User: What surface of the target does this nanobody cover?

Reply: It covers a patch of helices, strands and loops on a DUF1684 domain-containing protein from Bacteroidota, where aromatic side chains lie among charged ones. The structures and binding verdicts here all come from computation, not experiment.

User: Here is the target sequence: MLLFLFVLGVLSGSAQKIDARGYMDSIKAFRADYIQTHELLTSAEQKALLRFYPLDPKYRVVAHFEKFTDSPWFPMATSGKTPQIQRKYGRLTFSMHDTVVHLTIYQSQALMQKAATHDYLFIPFTDATSGIDSYGGGRYIDCAVNDIRSGIMVLDFNKAYNPYCAYATGYNCPIPPRENDLSVAIQAGEKNYGKLH

And the starting nanobody: QVQLQESGGGLVQAGGSLRLSCAASAAISLRSVMGWYRQAPGKERAAAAAAYADGSTWAADSVKGRFTISRDNAKNTVYLQMNSLKPEDTAVYYCAAVLRSPQGVDYWGQGTQVTVSS

Predicted starting complex, target first:
């Protein structure tokens, strides 16, 4: 945190007040990068079948974060034979459509053990759109420890993306735990891929 | 899919400098961490330095202050500036791209040899 900044050690809540143009440019760039650099869908034909909700600032929310202590490692179920070892890192609480909802943030053991990704945090979820307009197996949001500042995290569902399993069989995709099944419709982020597998 | 190609290795005297480059065949996701790993003879491959898209970096204690990583997203290239080289820095240096996702696949270069003579 720079002493020249208005909010020392806390880039924090002030970063959440970027003007509408600055935010829209940032989130457009995020989506463009996701499409351009997609690991599975590498051809122009495949990328043309990616579908998204319109970018909607309403689905960028401020969440209260509570860290869990002493969470055990557990085998998170996947769509395949091999589970992924995760632990519950904390709980996000936020309002969506005038409803208070919760999501658990998870920490991947495999990624935590690598120097390059030790700070990675994982939010798998389902919501009221799952299996209708969005992938029935749920969607993911990536975040990091430093996204949490003073017990707050900006949660941006415009960044929600499909598991590889939405495009093809043969992957071990984490299945969102039942506690992360949202009762509300999240009409933001990636939609069903335009070609069934 | 993405191919990584290292260059800039070679033989150098102790105390000297080298600059390694790693060029990617396609744009590297802003969600990816670019890094350098090294494998000394008879040793396991170990992380040396990493660069994040936001400009932050990390370096292992053994090279901190001597090695500087930088990333040029426009050129799809990451660099490792190695100063004050020591014989124990002798290794094959690998570039890697690691997607920050539980589904990500790590991409590795073929490696470039660095030999530091005493």
């Amino acid at each position: 945190m720079l002493l020249f900044l208005f909010v020392l050690g806390v880039l924090s809540g002030s970063a959440q007040k970027i003007d509408a143009r600055g935010y829209m440019d940032s989130i457009k760039a995020f989506r463009a990068d996701y499409i351009q650099t997609h690991e599975l869908l590498t051809s122009a034909e495949q990328k043309a079948l990616l579908r998204f909700y319109p970018l909607d600032p309403k689905y960028r929310v401020v969440a209260h974060f509570e860290k869990f202590t002493d969470s055990p490692w557990f085998p998170m179920a996947t769509s395949g034979k091999t589970p992924q070892i995760q632990r519950k890192y904390g709980r996000l609480t936020f309002s969506m459509h005038d409803t208070v909802v919760h999501l658990t943030i998870y920490q991947s053991q495999a990624l935590m053990q690598k120097a390059a990704t030790h700070d990675y945090l994982f939010i798998p979820f389902t919501d009221a759109t799952s299996g209708i307009d969005s992938y029935g197996g749920g969607r993911y949001i990536d975040c990091a420890v430093n996204d949490i500042r003073s017990g707050i995290m900006v949660l941006d569902f415009n960044k929600a993306y499909n598991p590889y399993c939405a495009y093809a069989t043969g992957y071990n995709c984490p299945i969102p735990p039942r506690e992360n099944d949202l009762s509300v419709a999240i009409q933001a982020g990636e939609k069903n891929y335009g070609k069934l597998h | 899919q993405v191919q990584l190609q290292e260059s800039g290795g070679g033989l150098v005297q102790a105390g000297g400098s080298l600059r390694l480059s790693c060029a990617a065949s396609a744009a590297i996701s802003l969600r990816s961490v670019m890094g350098w790993y090294r494998q000394a003879p008879g040793k396991e491959r170990a992380a040396a330095a990493a660069a994040y898209a936001d400009g932050s970096t990390w370096a292992a204690d053994s090279v901190k202050g001597r090695f500087t990583i930088s990333r040029d997203n426009a050129k799809n290239t990451v660099y490792l500036q190695m100063n004050s080289l020591k014989p124990e820095d002798t290794a094959v240096y690998y570039c890697a791209a690691v997607l920050r996702s539980p589904q990500g696949v790590d991409y590795w270069g073929q490696g470039t040899q660095v030999t530091v003579s005493s």

Numbering runs sequentially along each chain, without an antibody scheme. The template is the best design so far, and swaps are always in the nanobody.

Take lysine in place of Leu99, valine in place of Pro102 and glutamate in place of Gln103, all in CDR3. What happens?

Reply: On the target, Leu99 rests against Glu39. Pro102 lies on Tyr120 and Phe122, its backbone hydrogen-bonded to Gln84, while Gln103 sits against Tyr140, Pro163 and Tyr164, bonding to Tyr164's backbone.

This variant is predicted to bind far more tightly and becomes the template. Lys99 forms a salt bridge with Glu39, Glu103 keeps glutamine's contacts, and the nanobody's Gly104 backbone bonds to Tyr164. Val102 adds packing on Tyr140 and a backbone bond to Tyr120, plausibly because valine has the amide hydrogen proline lacks. Credit cannot yet be divided.

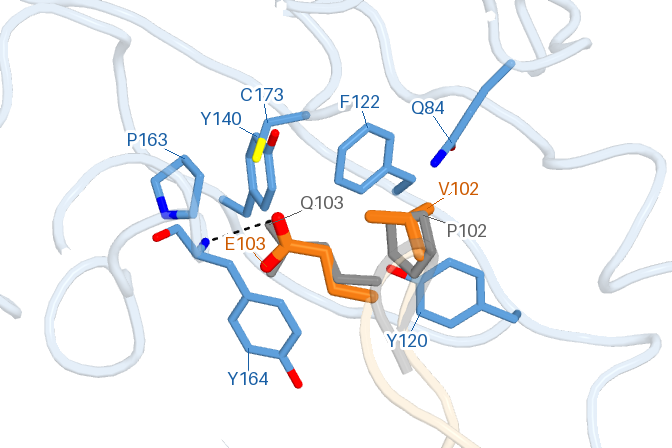
Glutamate in place of Gln103 and valine in place of Pro102 near Tyr120, Phe122 and Tyr164, with old side chains gray, new ones orange and target residues blue. Only one of the repeated predictions is pictured each time, with dashes for its possible hydrogen bonds; only those that persist from model to model count as bonds in the text.

User: What about proline in place of Val33, in CDR1?

Reply: Val33 touches the target's Ala116. With proline, the nanobody is predicted to bind more weakly, so valine stays. The Ala116 contact survives, but the nanobody's Gly104 loses its bond while other contacts appear. Proline may strain the backbone; the contacts alone don't explain it.

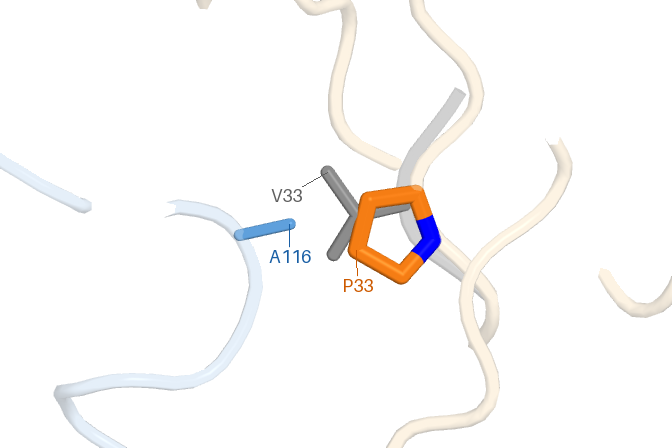
Proline in place of Val33, beside target Ala116.

User: And arginine in place of Ile28, aspartate in place of Glu103 and phenylalanine in place of Tyr107?

Reply: Ile28 grazes target Asp33 and Thr37, Tyr107 grazes Glu39, and Glu103 nestles against Tyr140, Pro163 and Tyr164. The variant is predicted to bind far more weakly and is dropped. No reliable pose emerges. Aspartate may be too short to reach Tyr164's backbone, though no swap is isolated.

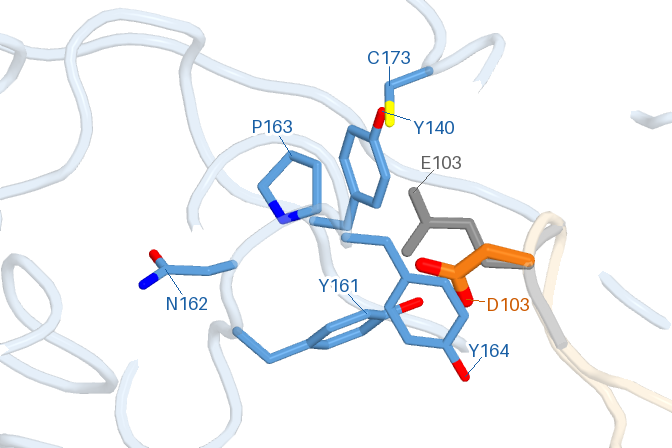
Aspartate in place of Glu103, near target Tyr140, Pro163 and Tyr164.

User: How does glutamate in place of Val98 fare?

Reply: This CDR3 valine leans on target Ala116. The swap is predicted to bind more tightly and joins the template. Glu98 pairs with target Lys114, a charge match that probably explains the gain. The nanobody's Tyr52 also bonds to Ala116's backbone, while Gly104 loses its bond.

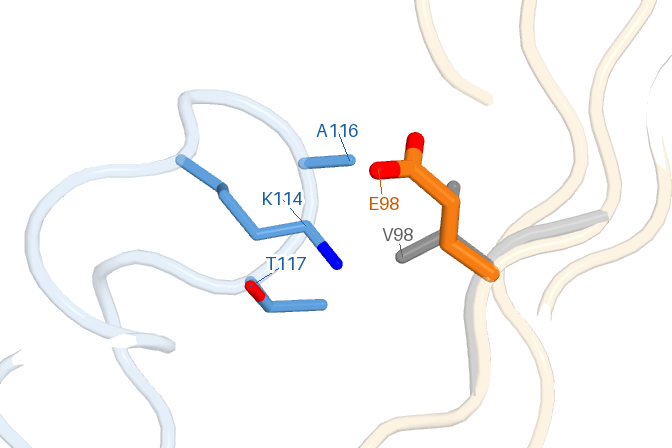
Glutamate in place of Val98, with target Lys114, Ala116 and Thr117.

User: Suppose we put tyrosine in place of Lys99, methionine in place of Arg100 and glutamate in place of Ser101?

Reply: Lys99 and Arg100 form salt bridges with target Glu39 and Asp119, and Ser101 hydrogen-bonds to Tyr161. The result is predicted to bind far more weakly, leaving the template unchanged. Its placement is too uncertain to read contacts, but trading positive charges for a negative one probably suits these acidic partners poorly.

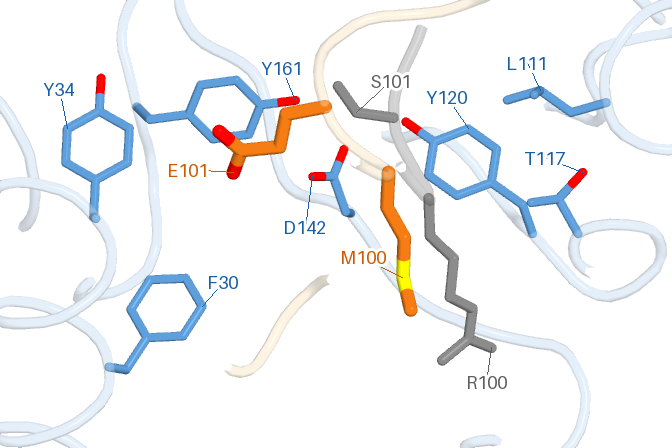
Methionine in place of Arg100 and glutamate in place of Ser101, laid onto the earlier pose near target Thr117, Tyr120 and Tyr161.

User: What does glutamate in place of Asp106 do?

Reply: Asp106, in CDR3, pairs with target Lys114. The variant is predicted to bind about as tightly, so aspartate remains. Glu106 keeps the bridge while the nanobody's Glu98 loses its own, suggesting the two acids compete for that lysine.

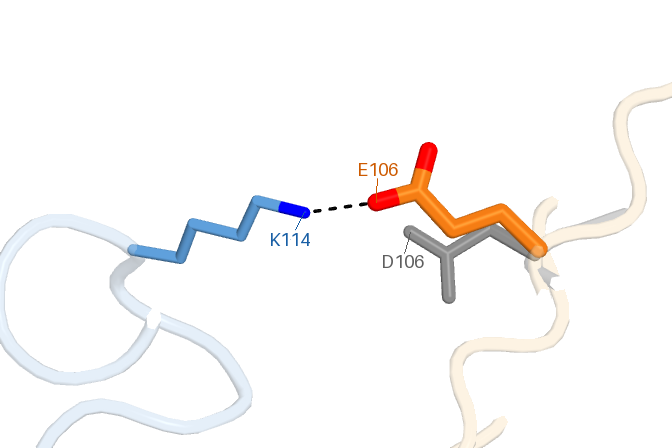
Glutamate in place of Asp106, beside target Lys114.

User: And methionine in place of Leu30, with valine in place of Tyr107?

Reply: Leu30, in CDR1, touches target Asp33 and bonds to it through the backbone; Tyr107 only brushes Glu39. Predicted binding hardly moves, and neither swap is kept. Met30 preserves both interactions and Val107 makes no lasting contact, so apparently little is gained or lost.

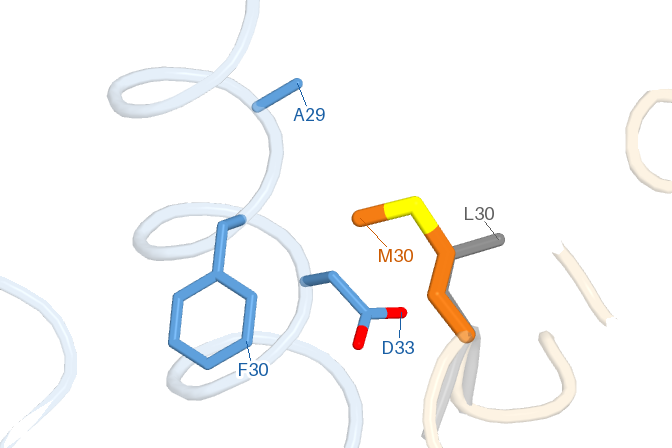
Methionine in place of Leu30, near target Ala29, Phe30 and Asp33.

User: Consider aspartate in place of Glu98, isoleucine in place of Glu103 and leucine in place of Asp106.

Reply: Glu98 and Asp106 both pair with target Lys114, and Glu103 bonds to Tyr164's backbone. This combination is predicted to bind far more weakly and is discarded. It finds no dependable pose. The greasy replacements can form neither salt bridges nor side-chain hydrogen bonds, which may be the cost.

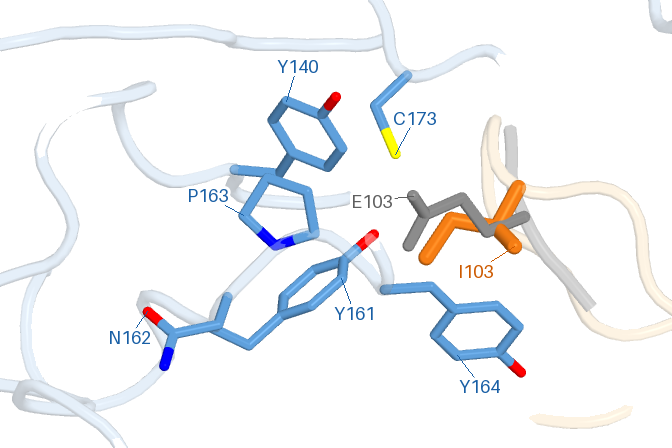
Isoleucine in place of Glu103, near target Tyr140, Pro163 and Tyr164.

User: How about aspartate in place of Ser101, isoleucine in place of Val102 and glutamate in place of Tyr107?

Reply: Ser101 bonds to target Tyr161, Val102 fits against Tyr120, Phe122 and Tyr140, and Tyr107 skims Glu39. Together the swaps are predicted to bind far more weakly, so the template stands. Neither new acid holds a contact, and Ile102 packs only on Gln84. Extra charge or bulk may push the loop off the aromatic patch.

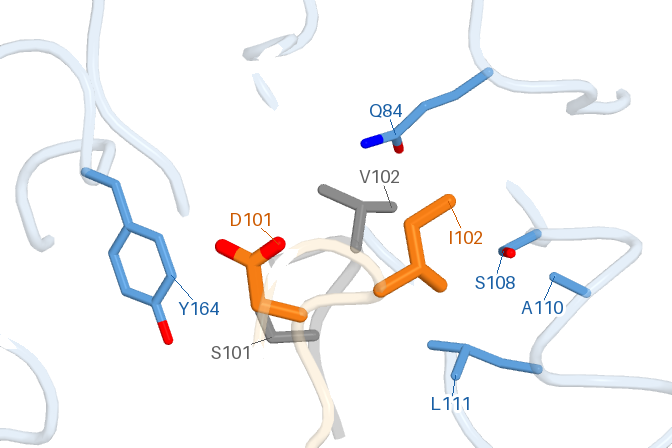
Isoleucine in place of Val102 and aspartate in place of Ser101, with the old binder laid onto the new pose near target Gln84, Leu111 and Tyr164.

User: What happens with asparagine in place of Arg100?

Reply: Arg100 lies along target Thr117 and pairs with Asp119. Without it, the nanobody is predicted to bind more weakly, so arginine is retained. Asn100 touches Thr117 and Tyr120, but this packing apparently cannot replace the salt bridge.

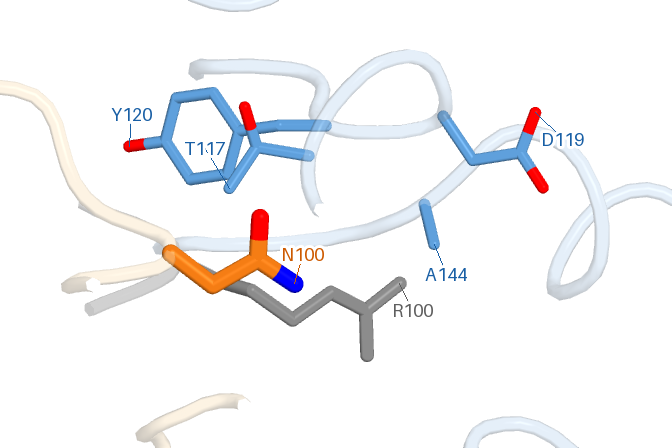
Asparagine in place of Arg100, near target Thr117, Asp119 and Tyr120.

User: And tyrosine in place of Leu30, plus aspartate in place of Glu98?

Reply: Leu30 holds target Asp33, and Glu98 pairs with Lys114. The pair is predicted to bind far more weakly and is set aside. Both new residues keep those contacts, so the drop has no clear local explanation. Elsewhere, the nanobody's Arg31 leaves target Phe30 and its Ser101 loses Tyr161, hinting that the loops shift.

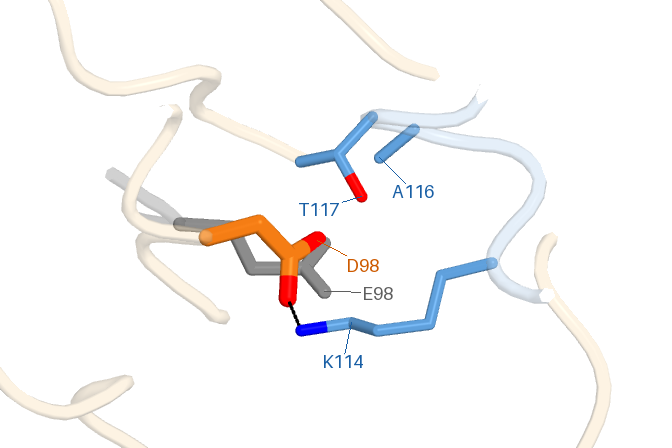
Aspartate in place of Glu98, with target Lys114, Ala116 and Thr117.

User: What about leucine in place of Lys99, restoring the starting residue?

Reply: Lys99 bridges to target Glu39. The reversion is predicted to bind more weakly, and lysine stays. Leu99 merely brushes Thr117, and the nanobody's Arg31 comes off Tyr34. This single swap suggests the charge pair contributed to the first variant's gain.

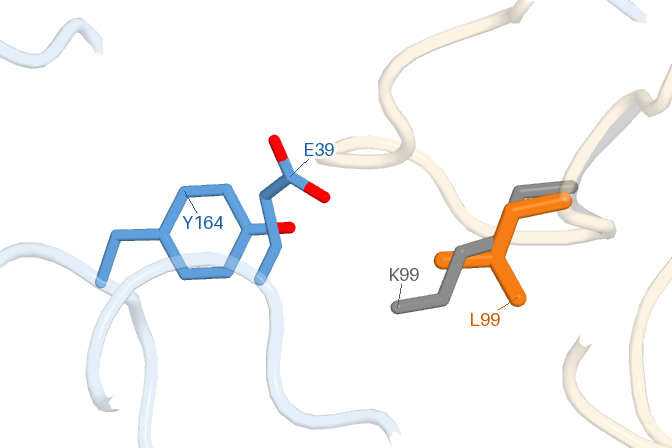
Leucine in place of Lys99, near target Glu39 and Tyr164.

User: Take glutamine in place of Tyr52 and phenylalanine in place of Val105.

Reply: Tyr52, in CDR2, bonds to the backbone of target Ala116. Val105, in CDR3, rests on Glu39 and bonds to it through the backbone. This variant is predicted to bind more tightly and takes over as the template.

Gln52 gives up its bond and only grazes Asp119. Phe105 keeps valine's contacts, and the nanobody's Tyr107 now hydrogen-bonds to Glu39. The ring may seat the loop better, but neither swap is tested alone.

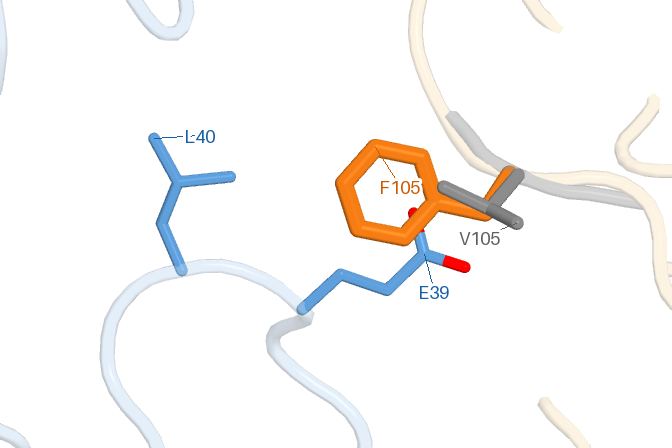
Phenylalanine in place of Val105, beside target Glu39 and Leu40.

User: In CDR1, what about leucine in place of Ala27, glycine in place of Ser29 and methionine in place of Arg31?

Reply: On the target, Ala27 touches Gln36, Ser29 bonds to Asp33 and meets Thr37, and Arg31 lies across Phe30 and Tyr34. The variant is predicted to bind more weakly and is not adopted. Leu27 additionally reaches Thr37, but Gly29 and Met31 make only glancing contact, probably loosening the hold on this helix.

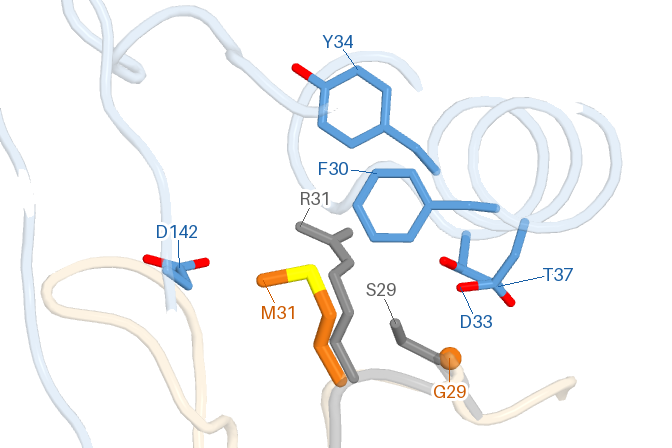
Methionine in place of Arg31 and glycine in place of Ser29, near target Phe30, Asp33 and Tyr34.

User: And alanine in place of Leu30, arginine in place of Glu103 and proline in place of Phe105?

Reply: Leu30 and Phe105 pack against, and backbone-bond to, target Asp33 and Glu39 respectively; Glu103 bonds to Tyr164's backbone. These swaps are predicted to bind more weakly, so none carries forward.

Arg103 gains a salt bridge with Glu39 and bonds to Tyr34 and Asn162, but loses glutamate's bond. Ala30 loses its packing, Pro105 its backbone bond, and the nanobody's Val102 its bond to Gln84. The losses seem to outweigh the gains.

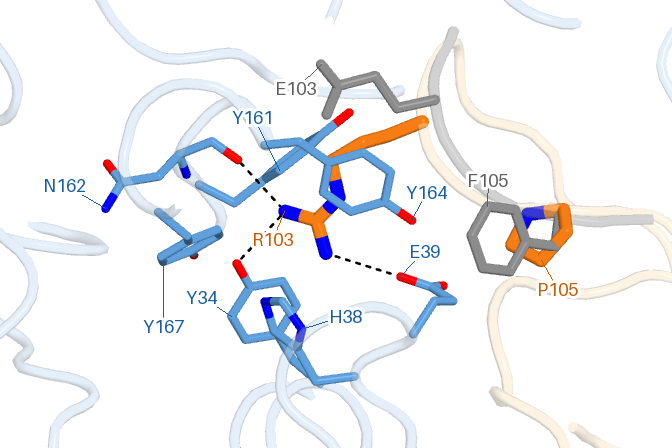
Arginine in place of Glu103 and proline in place of Phe105, near target Tyr34, Glu39 and Tyr164.

User: What follows from histidine in place of Ser101, leucine in place of Val102 and tryptophan in place of Glu103?

Reply: The old residues hydrogen-bond to target Tyr161, to Gln84 and Tyr120, and to Tyr164, respectively. With all three replaced, the nanobody is predicted to bind far more weakly, and the template holds. Leu102 and Trp103 still pack against aromatic rings and His101 makes light contact, but those hydrogen bonds vanish. Bulk probably displaces the loop.

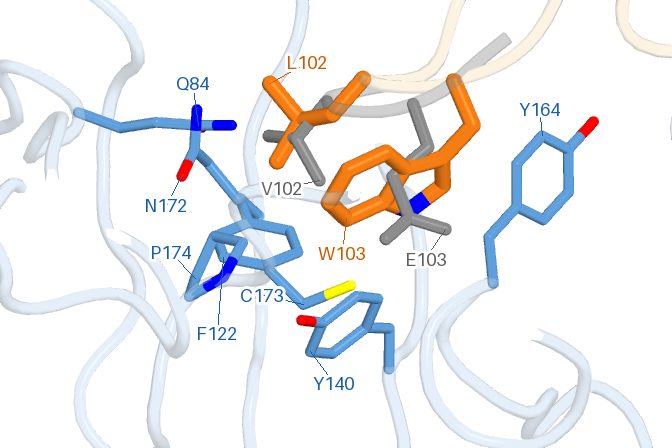
Leucine in place of Val102 and tryptophan in place of Glu103, near target Phe122, Tyr140 and Tyr164.

User: How about aspartate in place of Ser29 and glutamine in place of Glu98?

Reply: Ser29 bonds to target Asp33, while Glu98 pairs with Lys114 and touches Ala116. The variant is predicted to bind more weakly and is rejected. Asp29 puts negative charge beside Asp33, and Gln98 keeps only the Ala116 contact. Repulsion and the missing bridge could each contribute.

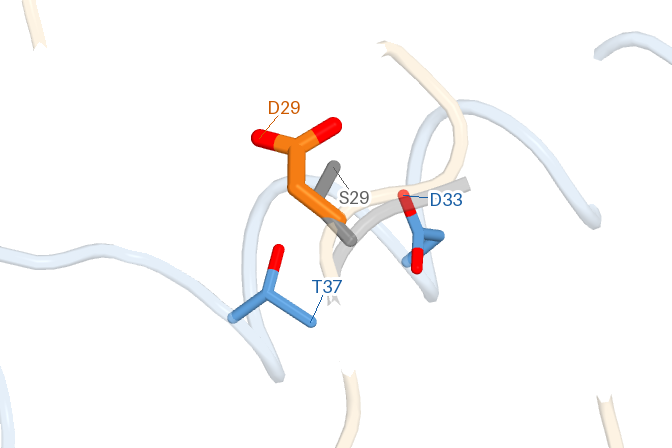
Aspartate in place of Ser29, near target Asp33 and Thr37.

User: Which design comes out best, and what does this target want?

Reply: The best carries Gln52, Glu98, Lys99, Val102, Glu103 and Phe105. It is predicted to bind far more tightly than the start, with a confidently modelled interface.

Its sequence is: QVQLQESGGGLVQAGGSLRLSCAASAAISLRSVMGWYRQAPGKERAAAAAAQADGSTWAADSVKGRFTISRDNAKNTVYLQMNSLKPEDTAVYYCAAEKRSVEGFDYWGQGTQVTVSS

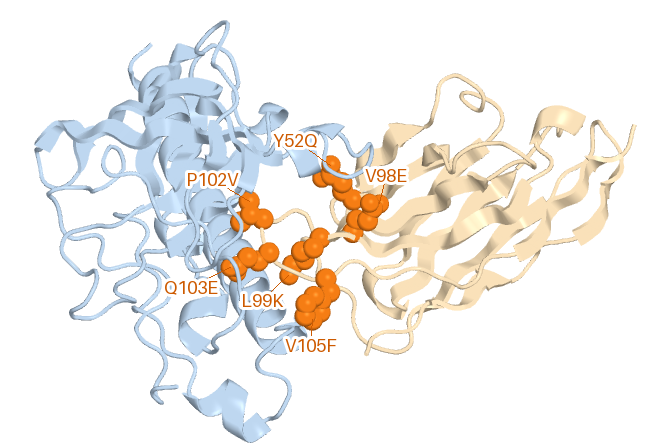
The whole final complex, with the target pale blue, the binder pale orange and side chains that differ from the start as orange spheres.

The predictions favor matched charges along CDR3, where single swaps give the clearest evidence: Glu98 facing target Lys114, Lys99 facing Glu39, and Arg100 facing Asp119. Either acid serves at nanobody position 106.

With less certainty, since these swaps come in groups, they favor small Ser101, compact Val102 and slender, polar Glu103, which combine hydrogen bonds with a fit against the target's aromatic patch. They also favor Phe105 against target Glu39, and CDR1's Ser29, Leu30 and Arg31 along the helix bearing Asp33.

They disfavor proline at nanobody position 33 and, more tentatively, an acid at 29, added bulk at 101 to 103, and swaps that sacrifice the loop's hydrogen bonds.